The target is an AraC-type arabinose-binding/dimerisation domain-containing protein from a marine metagenome, possibly just one domain of it: MFLIDRVKFPFNLTLHKILVSDLDDLHDHPWNYSTLILKGGYWEHTVNGKHWCGPGHFRICKAKDLHRLELSKDKDGKDIPCWSLFFMGKHQHDWGFVKNGEWINNKKYLKEKYD

The starting binder is a 126-residue nanobody: QVQLVESGGGLVQAGGSLRLSCAASGRTSNIIFFGWFRQAPGKEREIVGAILGGEGKPYYADSVRGRVTISRDYAQNTVYLQMNSLKPEDTAVYYCAALVPSPNGGGNEDYYDLYWGQGTQVTVSS

Here is the predicted structure of the unmutated complex.
Amino acid sequence: MFLIDRVKFPFNLTLHKILVSDLDDLHDHPWNYSTLILKGGYWEHTVNGKHWCGPGHFRICKAKDLHRLELSKDKDGKDIPCWSLFFMGKHQHDWGFVKNGEWINNKKYLKEKYD
Amino acid sequence: QVQLVESGGGLVQAGGSLRLSCAASGRTSNIIFFGWFRQAPGKEREIVGAILGGEGKPYYADSVRGRVTISRDYAQNTVYLQMNSLKPEDTAVYYCAALVPSPNGGGNEDYYDLYWGQGTQVTVSS
């Protein structure tokens, strides 16, 4: 389940409070984007492995770049929230997940995962 | 390009106040994040506070809420961090940071570049 609290600003800027880790399969996005982490952090998993992204970490990402985000866990096993600024470009195409080497549209993927 | 120059750091006794300044120069149109991170020895960097968006909405970390005020002088392209009721745990290097639209965005996409100042030391003694 994806849970993000958002505060929107003009100019395609959103303040995100990321509450849960992404699903296990890597996904892409419908736009290019940039992020700046303000507080907390996460492991970003890509096709090349995983990297810790903490406060002050800034990156510019292409829509087709695959990733998933894994938050740290507290002592009770709950995700520790991450605050980030999020900058979206123009919508280019649909987004989806890669499972077993196959790209699957987000609607189809989520329907199959939760049916 | 953009340069950020911090000033105002120093040694202060617990309970005291300090005002940091960060002046931005160069290509500084349309800054959408202008603010401060800090890093204490052996600790991960953390946000302190920033001015967000063109309207200048302030954002503060919980650890400093109520004790700091951030403001921006648009004419001088400077952000200020007023810190009051300082505690020894506020001891850190304070880094100014700014996000500015990138000229290298390829014409069809909005991109931003993140700039950092050199850091200014704040030391709060008992």

The site is a largely hydrophobic stretch of β-strands and nearby loops, including target F9, F11, L15, L36, L38, F58, I60, L85 and F87. The nanobody covers it with all three CDR loops and part of its framework. Numbering runs sequentially along each chain, without an antibody scheme.

All structures and binding outcomes here are computational predictions, and none comes from an assay. Each design makes substitutions in the binder's parent sequence, the best one so far.

## Design 1: Y59A

Y59, in CDR2, rests against target L15 and L38. Y59A leaves a binder predicted to be much weaker, so the parent sequence stays. The model finds no reliable placement for the variant. Alanine probably cannot reach the leucines that the aromatic ring covered.

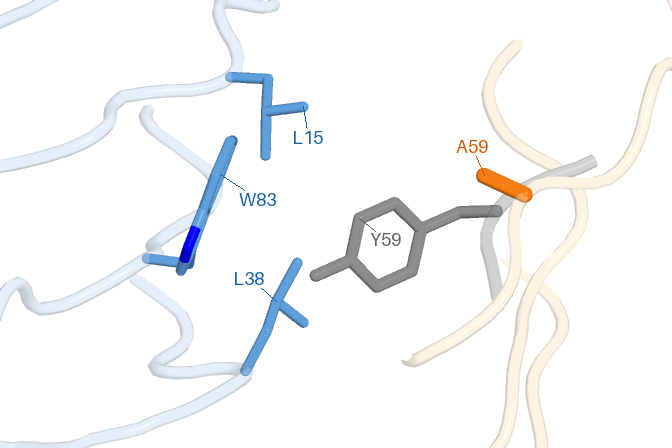
Y59A near target L15, L38 and W83, with the old side chain gray, the new one orange and target residues blue. Each close-up shows one of several predicted models, with close polar atoms joined by dashes; the discussion ignores those that don't recur across predictions.

## Design 2: Y112G

Y112, in CDR3, contacts target F11, F58 and F87. With Y112G, the binder is predicted to bind more tightly, and this becomes the parent sequence.

Glycine only grazes target S34, F58, I60 and F87. Binder I32 gains target L13 and Y111 gains target N32, while I47 loses a backbone hydrogen bond to target L38 and L99 leaves target L36. Although tyrosine looks well matched to phenylalanines, its ring may have kept the loop from settling.

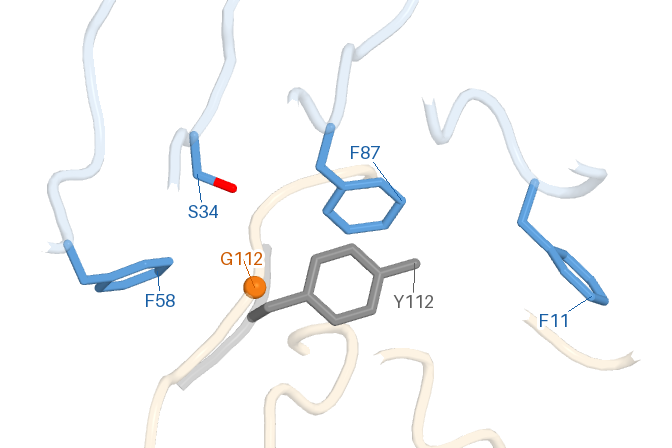
Y112G with target F11, S34, F58 and F87.

## Design 3: N108Y and D110L

In CDR3, N108 brushes target K90, while D110 hydrogen-bonds to target N12 and lies against G89. Predicted binding strength for the N108Y/D110L variant is level with the parent sequence, which is kept. Y108 finds no stable partner, and L110 only skims target N32 and I60. The aspartate's hydrogen bond seems dispensable, though shifts elsewhere may compensate.

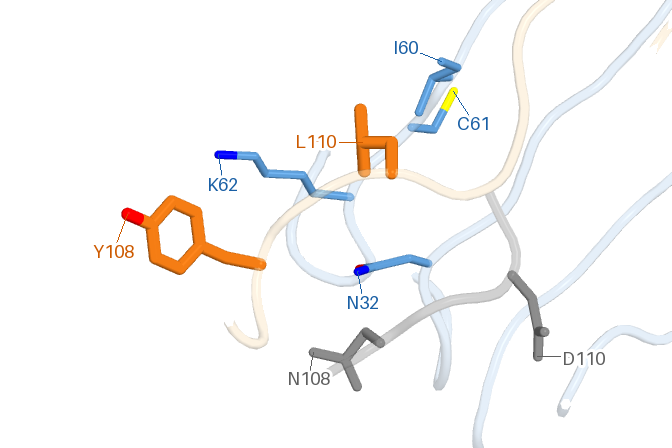
D110L and N108Y near target N32, I60, C61 and K62, with the old binder laid onto the new pose.

## Design 4: G53N and K57R

In CDR2, G53 sits lightly against target L13, and K57 lies on target F9. The predicted call for G53N with K57R is weakened binding, and neither is kept. N53 just reaches target F11, and R57 has no steady contact, although binder E55 picks up F9. Losing the lysine's packing or the glycine's flexibility could each explain the drop.

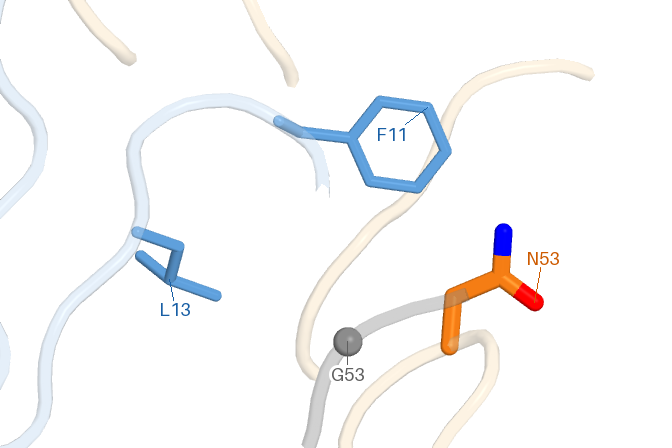
G53N with target F11 and L13.

## Design 5: F33Q and Y59N

F33, in CDR1, contacts target L36, L38 and L85, and Y59 shares L38. The computed verdict on F33Q with Y59N is much worse binding, so both are dropped. No dependable pose emerges. Polar amides are poor replacements for rings against leucines, but since Y59A alone is so damaging, this pair cannot establish the cost of F33Q.

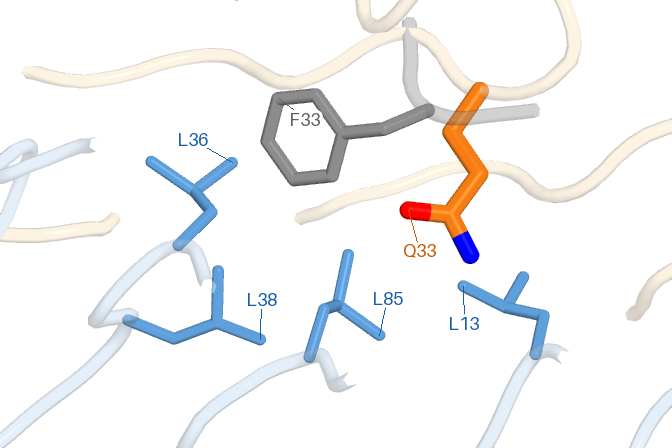
F33Q near target L13, L36, L38 and L85, with the variant laid onto the earlier design's pose.

## Design 6: F33Y and D113Q

F33 sits among the target leucines, and D113, in CDR3, grazes target F58 and I60. F33Y and D113Q leave a binder predicted to be weaker, and the parent sequence stands. Y33 keeps the same partners, Q113 brushes only F58, and binder Y111 loses a hydrogen bond to target N32. A hydroxyl among leucines may be costly, but so may removing the aspartate.

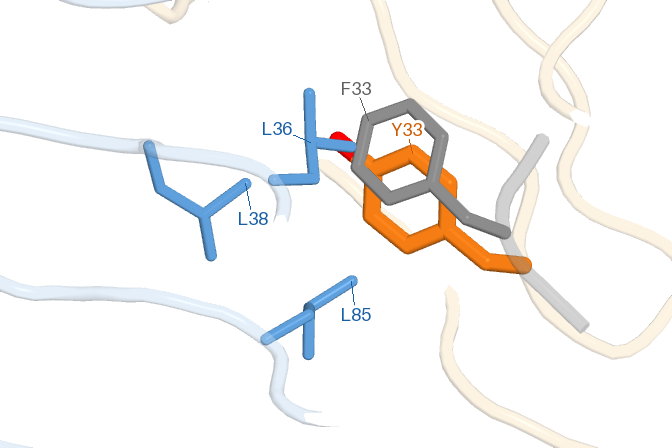
F33Y with target L36, L38 and L85.

## Design 7: G54R and Y111Q

G54, in CDR2, has no steady target contact. Y111, in CDR3, hydrogen-bonds to target N32 and presses against N32 and I60. With G54R and Y111Q, the modelled binder holds the target more tightly and becomes the parent sequence.

R54 reaches target F11, while Q111 keeps I60 and gives up N32. Arginine's long, flat-tipped side chain can lie along an aromatic ring, and glutamine may ease crowding in CDR3. Neither can be credited alone.

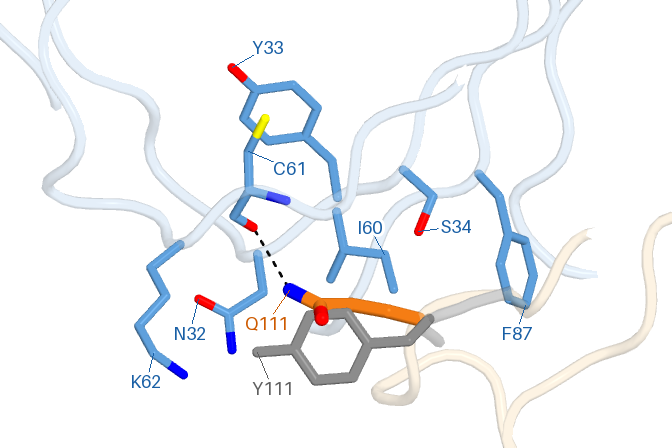
Y111Q with target N32, Y33, S34, I60 and F87.

## Design 8: P101Y and G112L

In CDR3, P101 touches target F87, and the G112 backbone hydrogen-bonds to target S34. Computed binding strength for the P101Y/G112L variant is about level with the parent sequence, which remains.

The pose shifts. Y101 meets target P10 and F11, and L112 meets F87. Binder L52 and K57 lose target F9, while R54 moves from F11 to F9. The new packing seems to be traded for old.

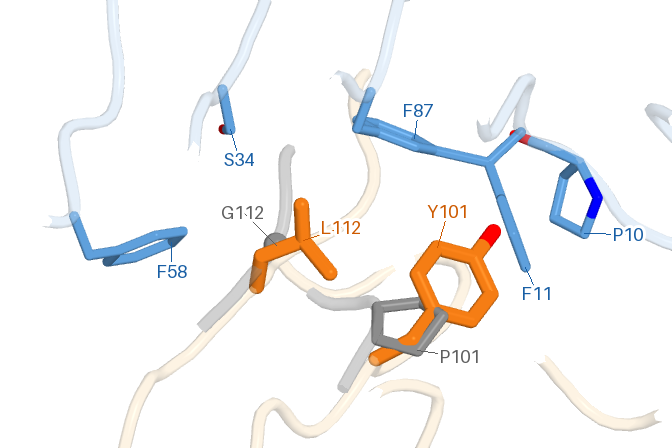
G112L and P101Y with target P10, F11, S34, F58 and F87.

## Design 9: I32L

I32, in CDR1, contacts target L13 and F87. The predicted call for I32L is essentially unchanged binding, so isoleucine stays. Leucine reaches the same residues, suggesting that this spot accepts either shape of medium-sized aliphatic side chain.

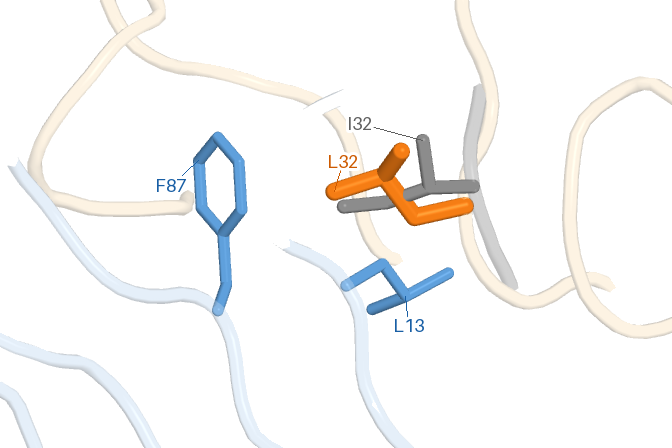
I32L with target L13 and F87.

## Design 10: L52Y and G53S

In CDR2, L52 leans on target F9, and G53 grazes target L13. The modelled verdict on L52Y with G53S is far worse binding, and both are discarded.

Y52 spreads across target F9, L38 and L85, and S53 brushes F9. However, binder R54, K57 and Y59 lose target F11, F9 and L15, respectively. The larger ring or the loss of glycine probably displaces the loop, so one residue's gains come at its neighbours' expense.

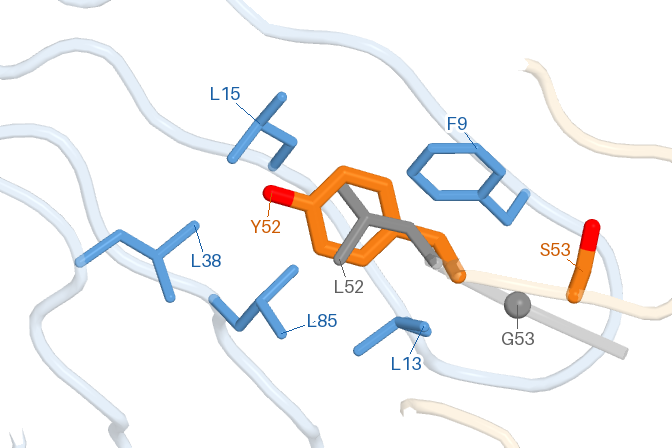
L52Y and G53S with target F9, L13, L15, L38 and L85.

## Design 11: G53V and D113M

G53 has only slight contact with target L13, as does D113 with target F58 and I60. G53V and D113M leave a binder expected to be weaker, and neither carries forward.

V53 has no stable partner, and M113 only skims F58. Binder F37, K57 and Y59 lose target L38, F9 and L15, respectively. G53 and D113 may matter for loop shape, though neither is tested alone.

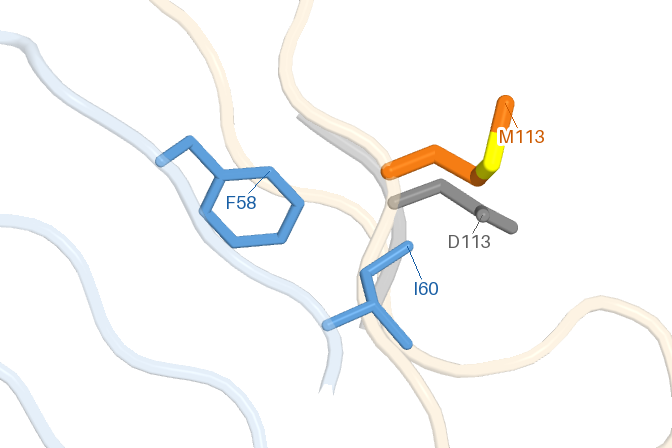
D113M with target F58 and I60.

## Design 12: Q111V

Q111 rests on target I60. With Q111V, the binder is predicted to bind about as tightly, so glutamine stays. Valine contacts target N32, Y33, S34 and I60, and its backbone hydrogen-bonds to S34, while binder G112 loses its own bond to S34. This looks more like a rearrangement than a net gain.

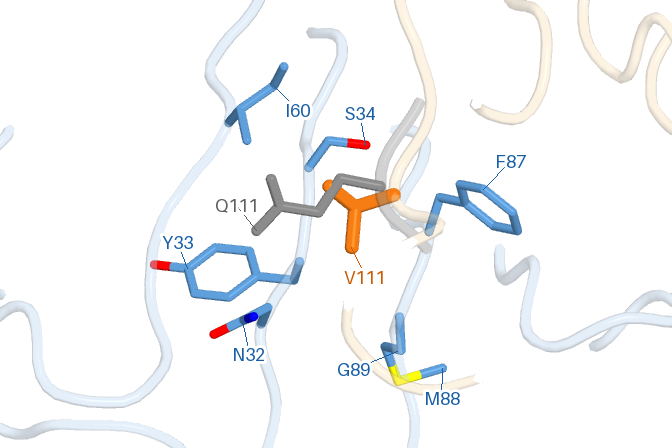
Q111V with target N32, Y33, S34 and I60.

## Design 13: K57Y and L114R

K57 lies on target F9, and L114, in CDR3, contacts target L36 and F58. Predicted binding strength for the K57Y/L114R variant is far lower than for the parent sequence, which is retained.

Y57 still meets F9. R114 keeps F58 and hydrogen-bonds to the target G56 backbone, but loses L36. Placing a charge against this hydrophobic patch is the likelier problem, though K57Y may contribute.

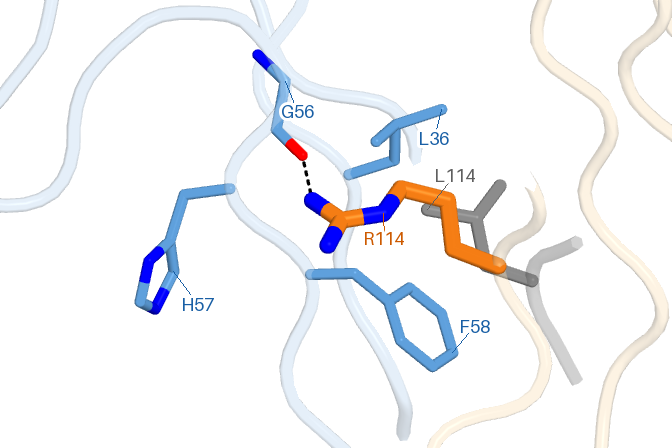
L114R with target L36, G56, H57 and F58.

## Design 14: D110G and G112L

In the current parent sequence, D110 brushes target F87 and M88, and the G112 backbone hydrogen-bonds to target S34. The computed call for D110G with G112L is improved binding, making this the parent sequence.

G110 forms backbone hydrogen bonds with S34. L112 keeps the backbone bond to S34 and nestles against S34, F58 and F87. Binder N108 pairs backbone to backbone with target K90, E109 hydrogen-bonds to target N32, and L99 replaces L114 on target L36.

G112L brought no predicted gain alongside P101Y, so context seems to matter. Glycine at 110 may let the loop lie closer, with leucine fitting where tyrosine was awkward.

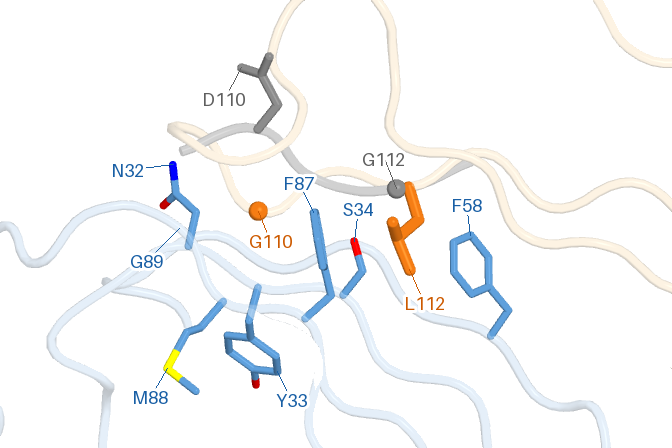
D110G and G112L with target N32, S34, F58, F87 and M88.

## Design 15: R54K

R54 lies against target F11. The predicted verdict on R54K is roughly steady binding, and arginine is kept. Lysine makes no lasting contact, but binder I32 and P101 take up F11. The arginine's contact therefore appears replaceable.

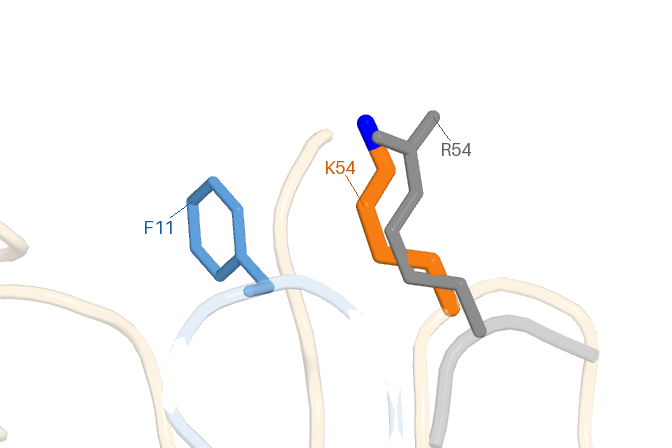
R54K with target F11.

## Design 16: F33G and Q111R

F33 covers target L36, L38 and L85, and Q111 touches target I60. F33G and Q111R leave a binder predicted to be much weaker, so the parent sequence holds.

R111 still reaches I60, but G33 has no steady contact. Binder F37, K57 and Y59 lose target P55, F9 and L38, respectively. An empty space over the leucines is the most plausible cause, although Q111R is not tested separately.

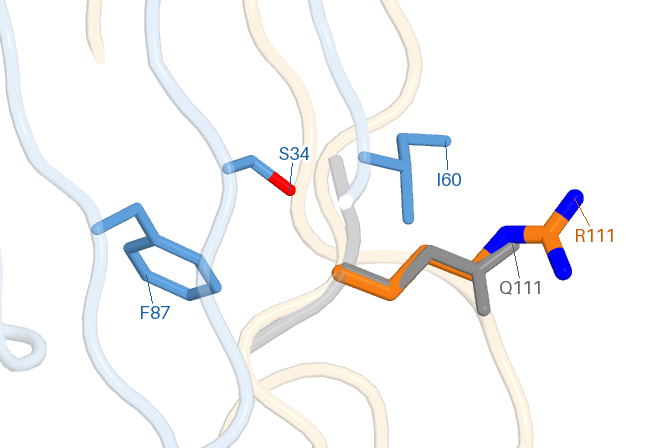
Q111R with target S34, I60 and F87.

## What this target wants

The best design overall is design 14, carrying G54R, D110G, Y111Q and Y112L relative to the start: QVQLVESGGGLVQAGGSLRLSCAASGRTSNIIFFGWFRQAPGKEREIVGAILGREGKPYYADSVRGRVTISRDYAQNTVYLQMNSLKPEDTAVYYCAALVPSPNGGGNEGQLDLYWGQGTQVTVSS

Its predicted binding is far better than the starting nanobody's, and its interface is modelled with confidence.

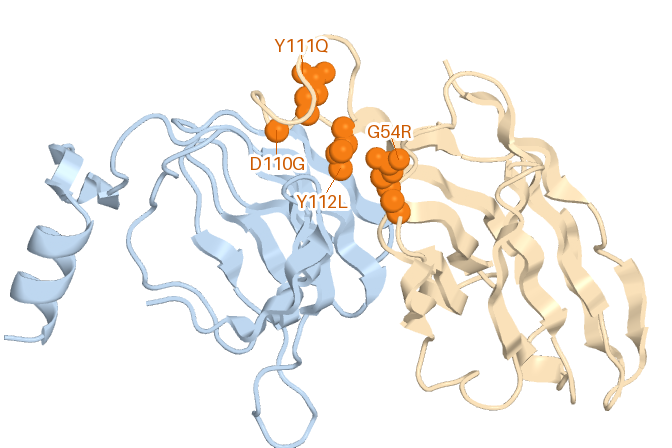
The final complex, with the target pale blue, the binder pale orange and side chains that differ from the start as orange spheres.

The predictions favor hydrophobic cover for the target's leucines. Aromatic Y59 over target L15 and L38 has the clearest support, followed by F33 over target L36, L38 and L85. Around them, binder L52 meets target F9 and L85, L99 and L114 meet target F58, and position 32 accepts isoleucine or leucine against target L13 and F87. In the framework, F37 and I47 add cover for target L38, E44 hydrogen-bonds to target W52, and D62 forms a salt bridge with target K39, though these go untested.

In CDR3, the predictions favor a backbone that can hydrogen-bond to target S34, with glycine at 110 paired with leucine at 112 against target F58 and F87. Position 111 accepts glutamine or valine, and position 54 arginine or lysine.

They argue against stripping the ring from Y59 or keeping tyrosine at 112. On the less certain evidence of paired substitutions, they also disfavor shrinking F33 or making it polar, enlarging L52, putting a charge at 114, and replacing G53, K57 or D113.